# Reading the interface between a nanobody and ribosomal protein bS6

The target is bS6, a protein of the small ribosomal subunit of Rickettsia prowazekii. The site spans a helix, the neighbouring strands and an extended stretch near the C-terminus.

Target sequence: MSFYESVFIIRQDVSLNDIDKIVDDFTKIIKDNNGTIIKKEYWGLRTLAYKIGNNKKGHYYFLGIDITSNVKEELERKMKLNENIIRFLTIKADSISSEPSPILKNQSTENTPVIDVTINN

Starting nanobody: EVQLVESGGGLVQAGGSLRLFCAASGFFSIFLITAWLRQAPGKRREWVAYIQDDGSTNYADSVRDRFTISRDNAKNTVSLQMNSLKPEDTAIYFCAASNVMYTRRGRYLYPYHHWGQGTQVTVSS

Folding the sequences together gives this model.
Amino acid sequence: MSFYESVFIIRQDVSLNDIDKIVDDFTKIIKDNNGTIIKKEYWGLRTLAYKIGNNKKGHYYFLGIDITSNVKEELERKMKLNENIIRFLTIKADSISSEPSPILKNQSTENTPVIDVTINN
Amino acid sequence: EVQLVESGGGLVQAGGSLRLFCAASGFFSIFLITAWLRQAPGKRREWVAYIQDDGSTNYADSVRDRFTISRDNAKNTVSLQMNSLKPEDTAIYFCAASNVMYTRRGRYLYPYHHWGQGTQVTVSS
Repeated sequence: MSFYESVFIIRQDVSLNDIDKIVDDFTKIIKDNNGTIIKKEYWGLRTLAYKIGNNKKGHYYFLGIDITSNVKEELERKMKLNENIIRFLTIKADSISSEPSPILKNQSTENTPVIDVTINN
Repeated sequence: EVQLVESGGGLVQAGGSLRLFCAASGFFSIFLITAWLRQAPGKRREWVAYIQDDGSTNYADSVRDRFTISRDNAKNTVSLQMNSLKPEDTAIYFCAASNVMYTRRGRYLYPYHHWGQGTQVTVSS
């Protein structure tokens, strides 16, 4: 088990229902293989540094995860096969911070109400 | 920047129904969780219901079986159907959302960074 940070970009024109399904499919791979999702963040619809195909923007998602290397390989394989994923990068990390990622720094967690959701659902 | 806007509040007689809507400004808002909270006069703000990105929902005991939270991705809205309203349901209702989730001791924690300004619901006897 090792910590990984994975960022993937979904095509701009994908519907909200399909985006939700894509992200659920990836998190299900992790959960079904005894992995843990430490942090999940939506970074927004952002302009790409250069066009990828006809895409000028993409939906950026971040996963901070604790998985085996075999699960990492399976996750990346699924990302490669998904037509709606225009780019992804997964790197090994020493730890996963519980604070919002720097790209979301205008969102303070200090004095922010927190809702505790039971994982048993 | 994403802003949340509530609508659908108003005055209704006890036993009646209202439907609240929460809409996000911009192309769309993808939130990991969206919640309704309420604050009655002189009371602390309390959560009412939430819906997660996977469609899971939960409700405060005081509203369970009377309120239904739902998400309409085609309209990019989250709504709260409130049935069998009681005078005790009188409050300002807030929509709140988070695009961050982290885990601690087997629990998901969502810091609510995005809030609407609230919509008044008044239930008369």

Every structure and every change in binding described here comes from computation, not measurement. Residues are numbered sequentially along each chain, without an antibody numbering scheme.

At the start, the binder's CDR1 and framework meet the target around Leu16 and Asp20, while CDR3 pairs with the strands around target Lys40 and Ile115. Each candidate makes one binder mutation in the running best, initially this starting design.

## Leucine 109 to serine

Q: What happens when this CDR3 leucine becomes small and polar?

A: The candidate is predicted to bind worse and is set aside. Leucine rests against target Val114 and Asp116. The serine variant has no reliable pose, but the shorter side chain probably gives up that packing.

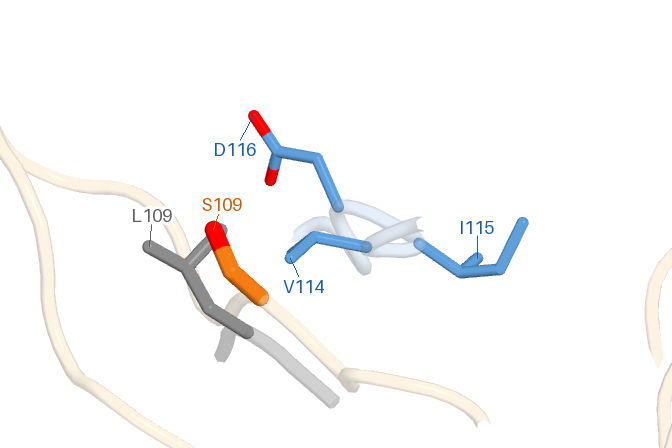
Leucine 109 to serine, overlaid on the earlier pose, with the old side chain gray, the new one orange, and target Val114, Ile115 and Asp116 blue. Dashes in these pictures mark polar contacts in a single prediction; only those that persist from model to model count as bonds in the text.

## Isoleucine 30 to tryptophan

Q: How does a large aromatic ring fare at this CDR1 position?

A: The modelled interaction gets weaker, so isoleucine stays. It fits against a hydrophobic patch formed by target Leu16, Ile19 and Tyr42. Tryptophan may be too bulky there, although the variant cannot be placed with confidence.

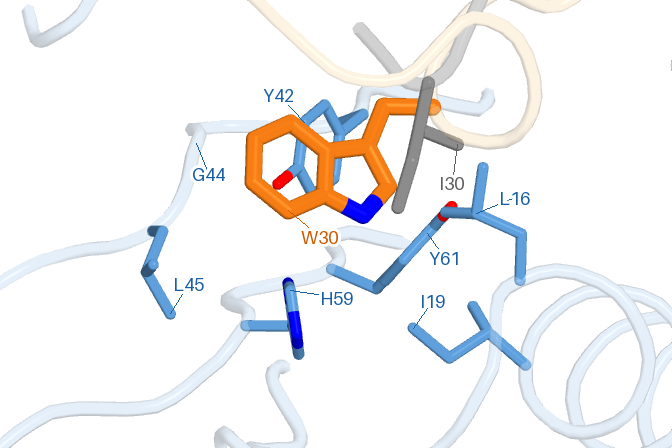
Isoleucine 30 to tryptophan, overlaid on the earlier pose near target Leu16, Ile19 and Tyr42.

## Tyrosine 112 to valine

Q: What follows from trading this CDR3 ring for a short, branched side chain?

A: The candidate is predicted to bind better and becomes the running best. Valine keeps tyrosine's backbone hydrogen bond to target Pro113 and its contact with target Ile115, and adds packing against that proline. Binder Ile33 and Phe27 now reach target Ile115 and Ile19 respectively, while binder Asp53 loses its salt bridge to target Lys40. The smaller residue may let the surfaces settle closer.

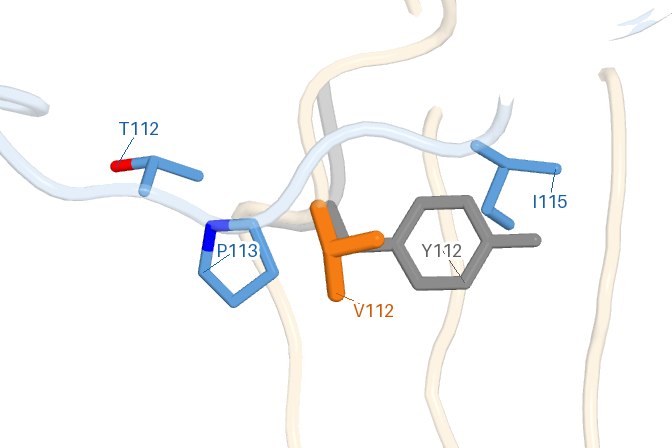
Tyrosine 112 to valine, with the old binder overlaid on the new pose beside target Thr112, Pro113 and Ile115.

## Phenylalanine 28 to serine

Q: And if a CDR1 phenylalanine gives way to serine?

A: The predicted effect is positive, and serine is carried forward. Neither residue holds a steady contact with the target, so the benefit appears indirect. The pose shifts, and binder Ile30 takes over from binder Phe27 on target Leu16, Ile19 and Tyr42.

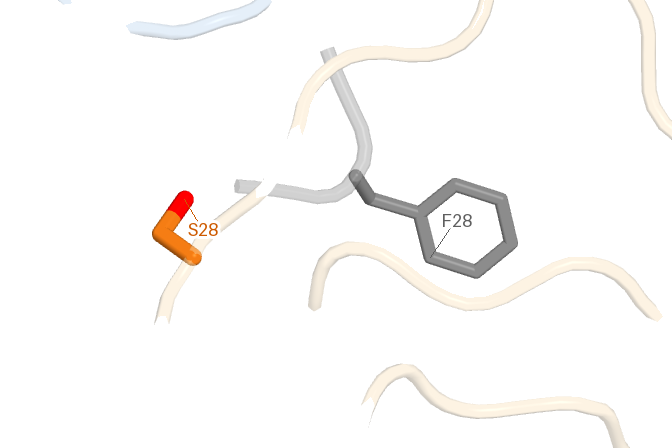
Phenylalanine 28 to serine, with the old binder overlaid on the new pose and no target residue near enough to draw.

## Tyrosine 50 to glutamate

Q: What does a negative charge do at this CDR2 position?

A: It is predicted to weaken binding greatly, and tyrosine is retained. The ring lies against target Ile115 and Val117. No dependable pose emerges for glutamate, whose charge is presumably a poor match for those hydrophobic side chains.

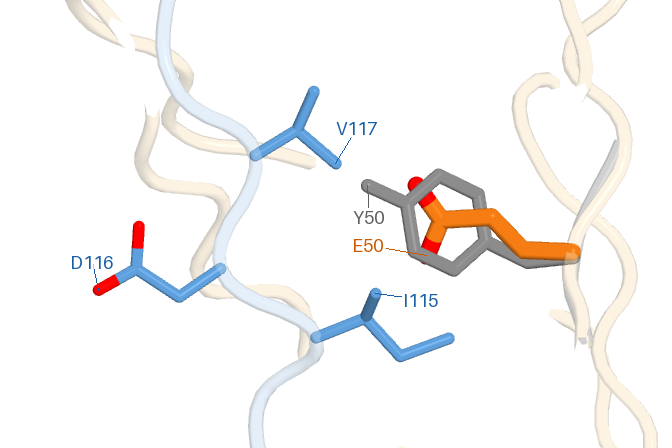
Tyrosine 50 to glutamate, overlaid on the earlier pose beside target Ile115, Asp116 and Val117.

## Leucine 32 to glutamate

Q: How does the same charge fare in CDR1?

A: The candidate scores far below the running best and is dropped. Leucine leans on target Lys40. Glutamate keeps that contact, adds a salt bridge to it and hydrogen bonds to target Tyr61. However, binder Arg71 and Asn73 lose their polar links to target Asp20, and binder Ile30 leaves target Tyr61. An attractive local pairing seems to cost more elsewhere than it earns.

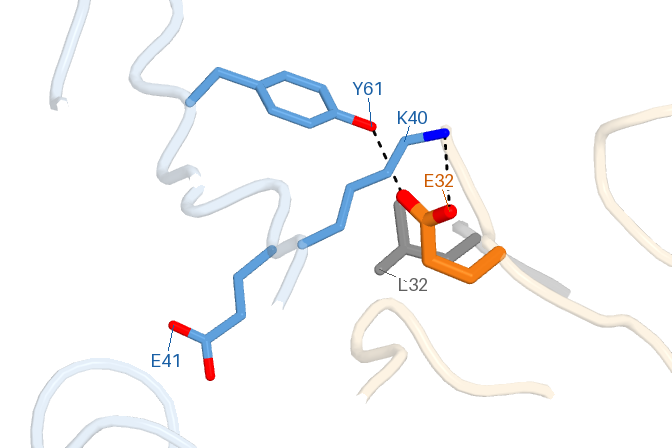
Leucine 32 to glutamate, with target Lys40, Glu41 and Tyr61.

## Tyrosine 110 to proline

Q: What is the effect of proline in this stretch of CDR3?

A: The modelled interaction gets much weaker, and the running best stands. Tyrosine touches target Val117 and shares a backbone hydrogen bond with target Ile115. The variant's pose is uncertain, but proline lacks an amide hydrogen and restricts the backbone, so it probably disrupts strand pairing as well as removing the aromatic contact.

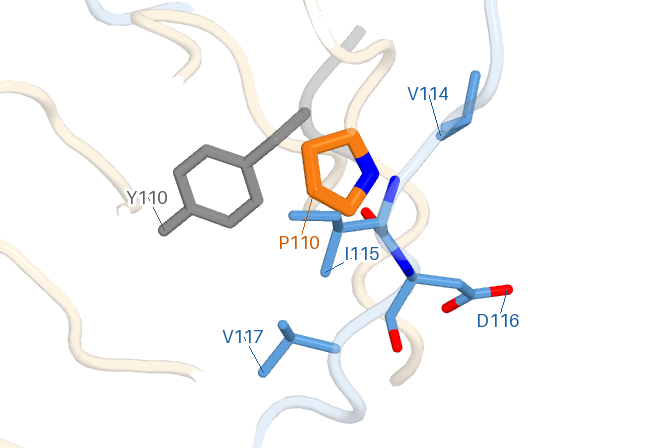
Tyrosine 110 to proline, overlaid on the earlier pose along target Val114 through Val117.

## Aspartate 53 to glycine

Q: What if this CDR2 side chain is removed?

A: The predicted effect is negative, so aspartate remains. In the running best it again forms a salt bridge with target Lys40, whereas glycine only grazes target Asp20. Binder Trp47 also loses contact with target Ile115, and binder Asn73 its hydrogen bond to target Asp20. The missing charge pair is a likely contributor.

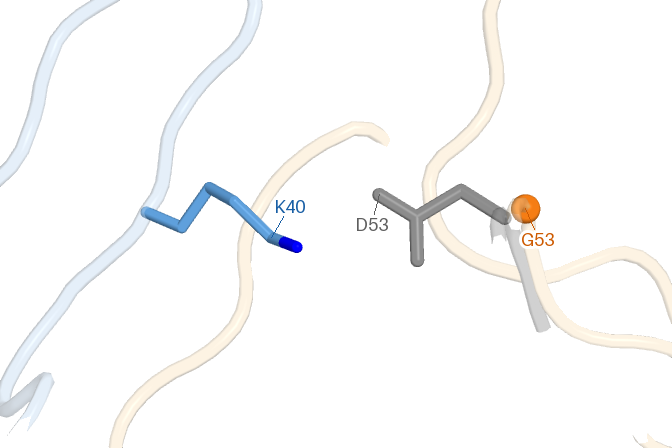
Aspartate 53 to glycine, beside target Lys40.

## Histidine 113 to valine

Q: How does valine compare with histidine near the end of CDR3?

A: This candidate is predicted to bind worse and is not kept. Histidine contacts target Gln107, Ser108 and Thr112 and hydrogen bonds to that serine's backbone. Valine retains only the glutamine contact. Binder Ile30, Trp47 and Arg71 lose contacts too, so the cost may be spread across the interface.

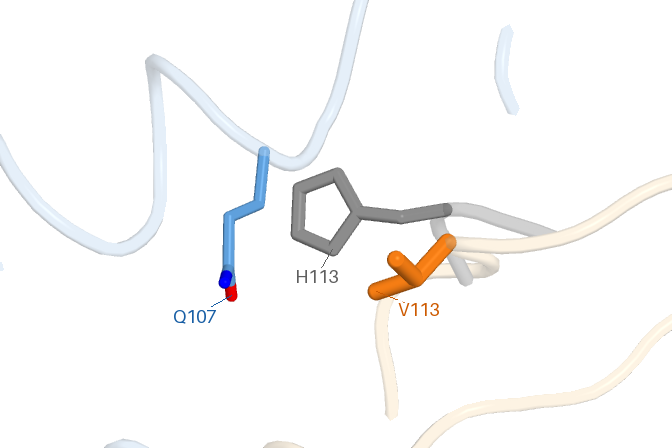
Histidine 113 to valine, with the old binder overlaid on the new pose near target Gln107.

## Histidine 113 to leucine

Q: What about leucine in the same place?

A: Predicted binding is about unchanged, and histidine stays. Leucine merely brushes target Gln107, giving up histidine's packing and hydrogen bond, so those losses alone cannot explain valine's result. Binder Tyr50 parts from target Ile115, but a new salt bridge between binder Glu1 and target Lys105 may compensate.

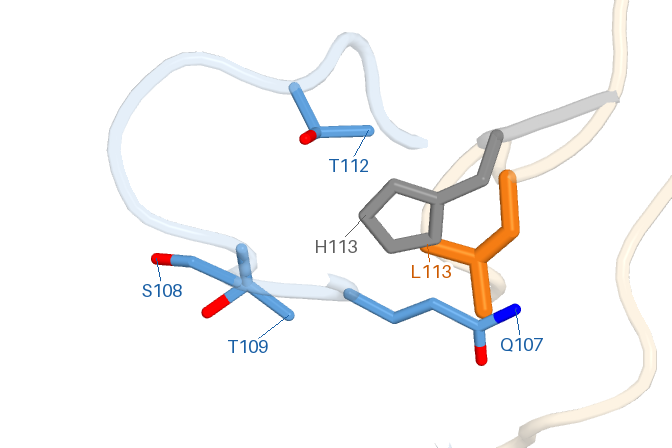
Histidine 113 to leucine, with target Gln107, Ser108, Thr109 and Thr112.

## Proline 111 to alanine

Q: What happens when this CDR3 proline becomes alanine?

A: The candidate scores below the running best, which keeps its proline. That ring sits against target Thr109, while alanine only skims it and nearby residues. Other CDR3 positions gain contacts, but binder Ile30 loses target Ile19 and Tyr61, and binder Tyr102 loses target Lys39. Proline's rigidity may help position the loop.

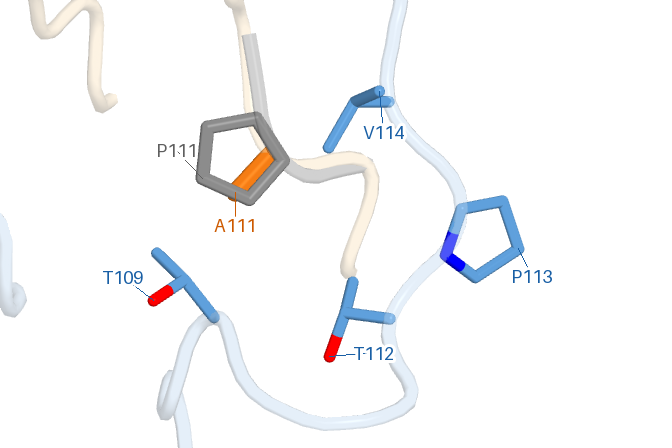
Proline 111 to alanine, near target Thr109, Thr112, Pro113 and Val114.

## Methionine 101 to phenylalanine

Q: How does a rigid ring compare with flexible methionine in CDR3?

A: The mutation is predicted to weaken binding sharply and is discarded. Phenylalanine preserves the backbone hydrogen bond with target Lys40 and adds packing there and on target Ile37. Yet binder Thr103 and Asn73 lose hydrogen bonds to target Ile37 and Asp20 respectively, and binder Tyr50 leaves target Ile115. Making room for the ring may strain the wider fit.

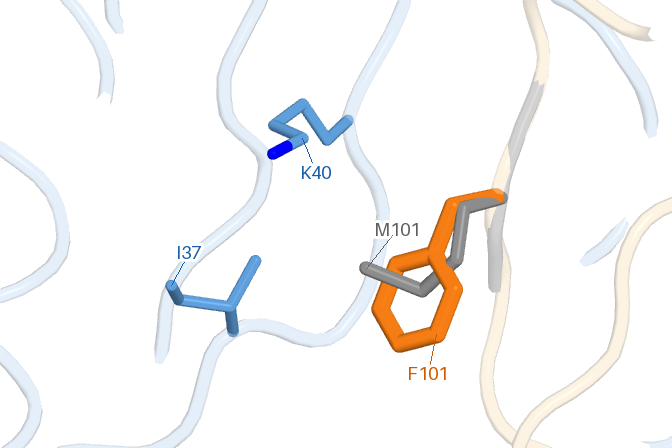
Methionine 101 to phenylalanine, beside target Ile37 and Lys40.

## Leucine 32 to lysine

Q: Back in CDR1, what does a positive charge do?

A: The candidate is predicted to bind far worse, so leucine keeps its place against target Lys40. There is no trustworthy pose to inspect. Repulsion between the lysines is plausible, but since glutamate also fares badly, the broader inference is that this position prefers an uncharged side chain.

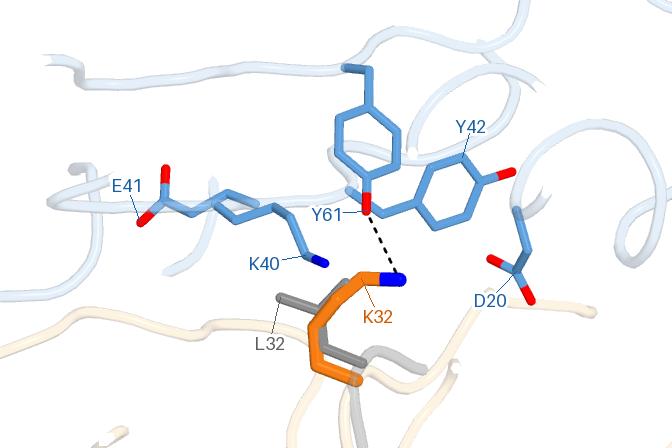
Leucine 32 to lysine, with target Asp20, Lys40, Glu41, Tyr42 and Tyr61.

## Valine 112 to leucine

Q: What difference does an extra carbon make at this CDR3 position?

A: The modelled interaction gets stronger, giving a new running best. Both residues bond to the backbone of target Pro113 and touch target Ile115, but in this comparison only leucine also packs against the proline. Binder Ala35 and Gln52 gain target Ile115 and Val117 respectively, while binder Ile30 loses target Tyr61. Leucine seems to offer more reach than valine without tyrosine's bulk.

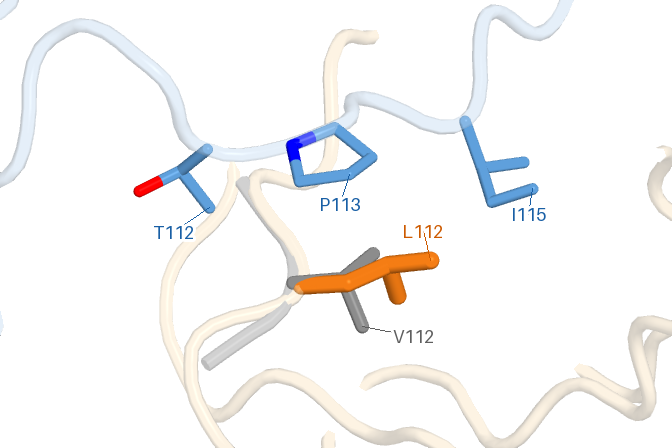
Valine 112 to leucine, beside target Thr112, Pro113 and Ile115.

## Tyrosine 102 to valine

Q: How does valine serve in place of another CDR3 tyrosine?

A: The candidate scores about level with the running best and is not adopted. Tyrosine contacts target Ser98, and valine contacts both that residue and target Lys39. The ring appears dispensable here.

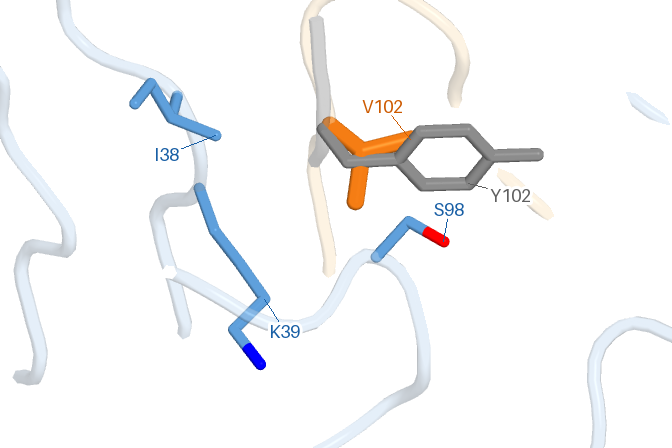
Tyrosine 102 to valine, near target Ile38, Lys39 and Ser98.

## Alanine 35 to leucine

Q: What comes of enlarging this CDR1 alanine?

A: The predicted effect is negative, and alanine stays. Either residue touches target Ile115. With leucine, binder Tyr110 gains packing on that isoleucine, but binder Ile33 and Tyr50 lose theirs, and binder Gln52 leaves target Val117. The larger side chain probably crowds its neighbours.

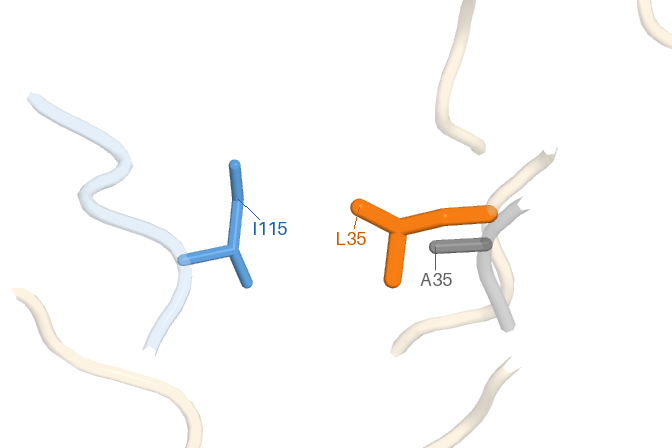
Alanine 35 to leucine, beside target Ile115.

## Serine 28 to threonine

Q: What does an added methyl group do here in CDR1?

A: The modelled interaction is much the same, so serine is retained. Both residues make only glancing contact with target Tyr42, which likely leaves the methyl little to contribute.

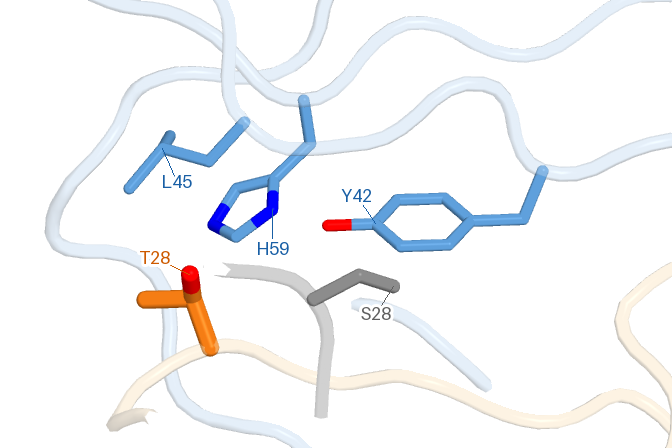
Serine 28 to threonine, with the old binder overlaid on the new pose near target Tyr42, Leu45 and His59.

## Tyrosine 102 to tryptophan

Q: How does a larger ring fare at this CDR3 position?

A: The candidate is predicted to bind worse and is set aside. Tryptophan keeps tyrosine's contact with target Ser98 and adds target Lys39 and Thr109. These contacts do not explain the decline.

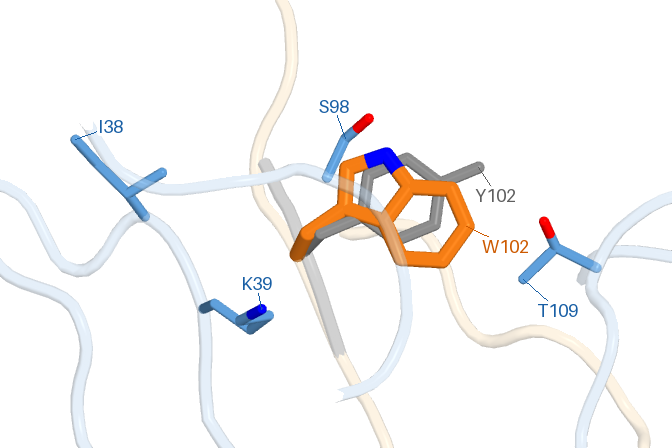
Tyrosine 102 to tryptophan, with target Ile38, Lys39, Ser98 and Thr109.

## What this target wants from a binder

The best design overall combines phenylalanine 28 to serine with tyrosine 112 to leucine, reached by way of valine. It is predicted to bind far better than the start, with a confidently modelled interface.

Final sequence: EVQLVESGGGLVQAGGSLRLFCAASGFSSIFLITAWLRQAPGKRREWVAYIQDDGSTNYADSVRDRFTISRDNAKNTVSLQMNSLKPEDTAIYFCAASNVMYTRRGRYLYPLHHWGQGTQVTVSS

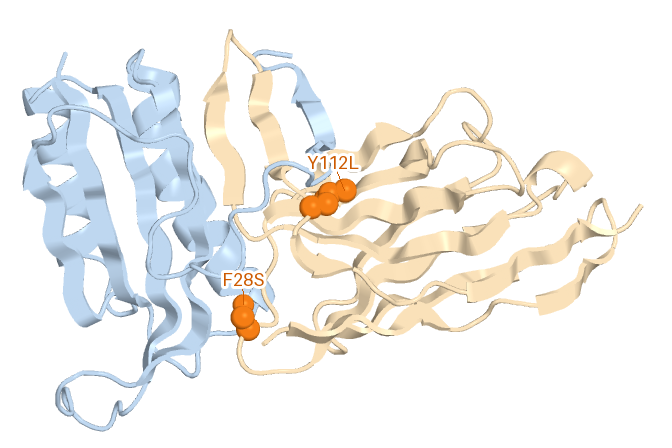
The whole final complex, with the target pale blue, the binder pale orange and the changed side chains, Ser28 and Leu112, as orange spheres.

The predictions favor a CDR3 that pairs backbone to backbone with two target segments. Binder Asn99, Met101 and Thr103 run along target Ile38 to Tyr42, and binder Gly106, Tyr108, Tyr110 and Leu112 along target Pro113 to Ile119.

They also favor hydrophobic side chains of matched size. Binder Leu112, Tyr50 and a small Ala35 surround target Ile115, binder Leu109 covers target Val114, and binder Ile30 fills the patch around target Ile19. At target Lys40, the preferred arrangement is packing from an uncharged binder Leu32 and a salt bridge from binder Asp53. Elsewhere in the binder, they favor a small polar residue at 28, proline at 111, and histidine or leucine over valine at 113.

The predictions argue against charge at binder positions 32 and 50, proline at 110, serine at 109, and the bulkier residues tried at 30, 35, 101 and 102. A new local contact has to be weighed against what the rest of the modelled interface gives up for it.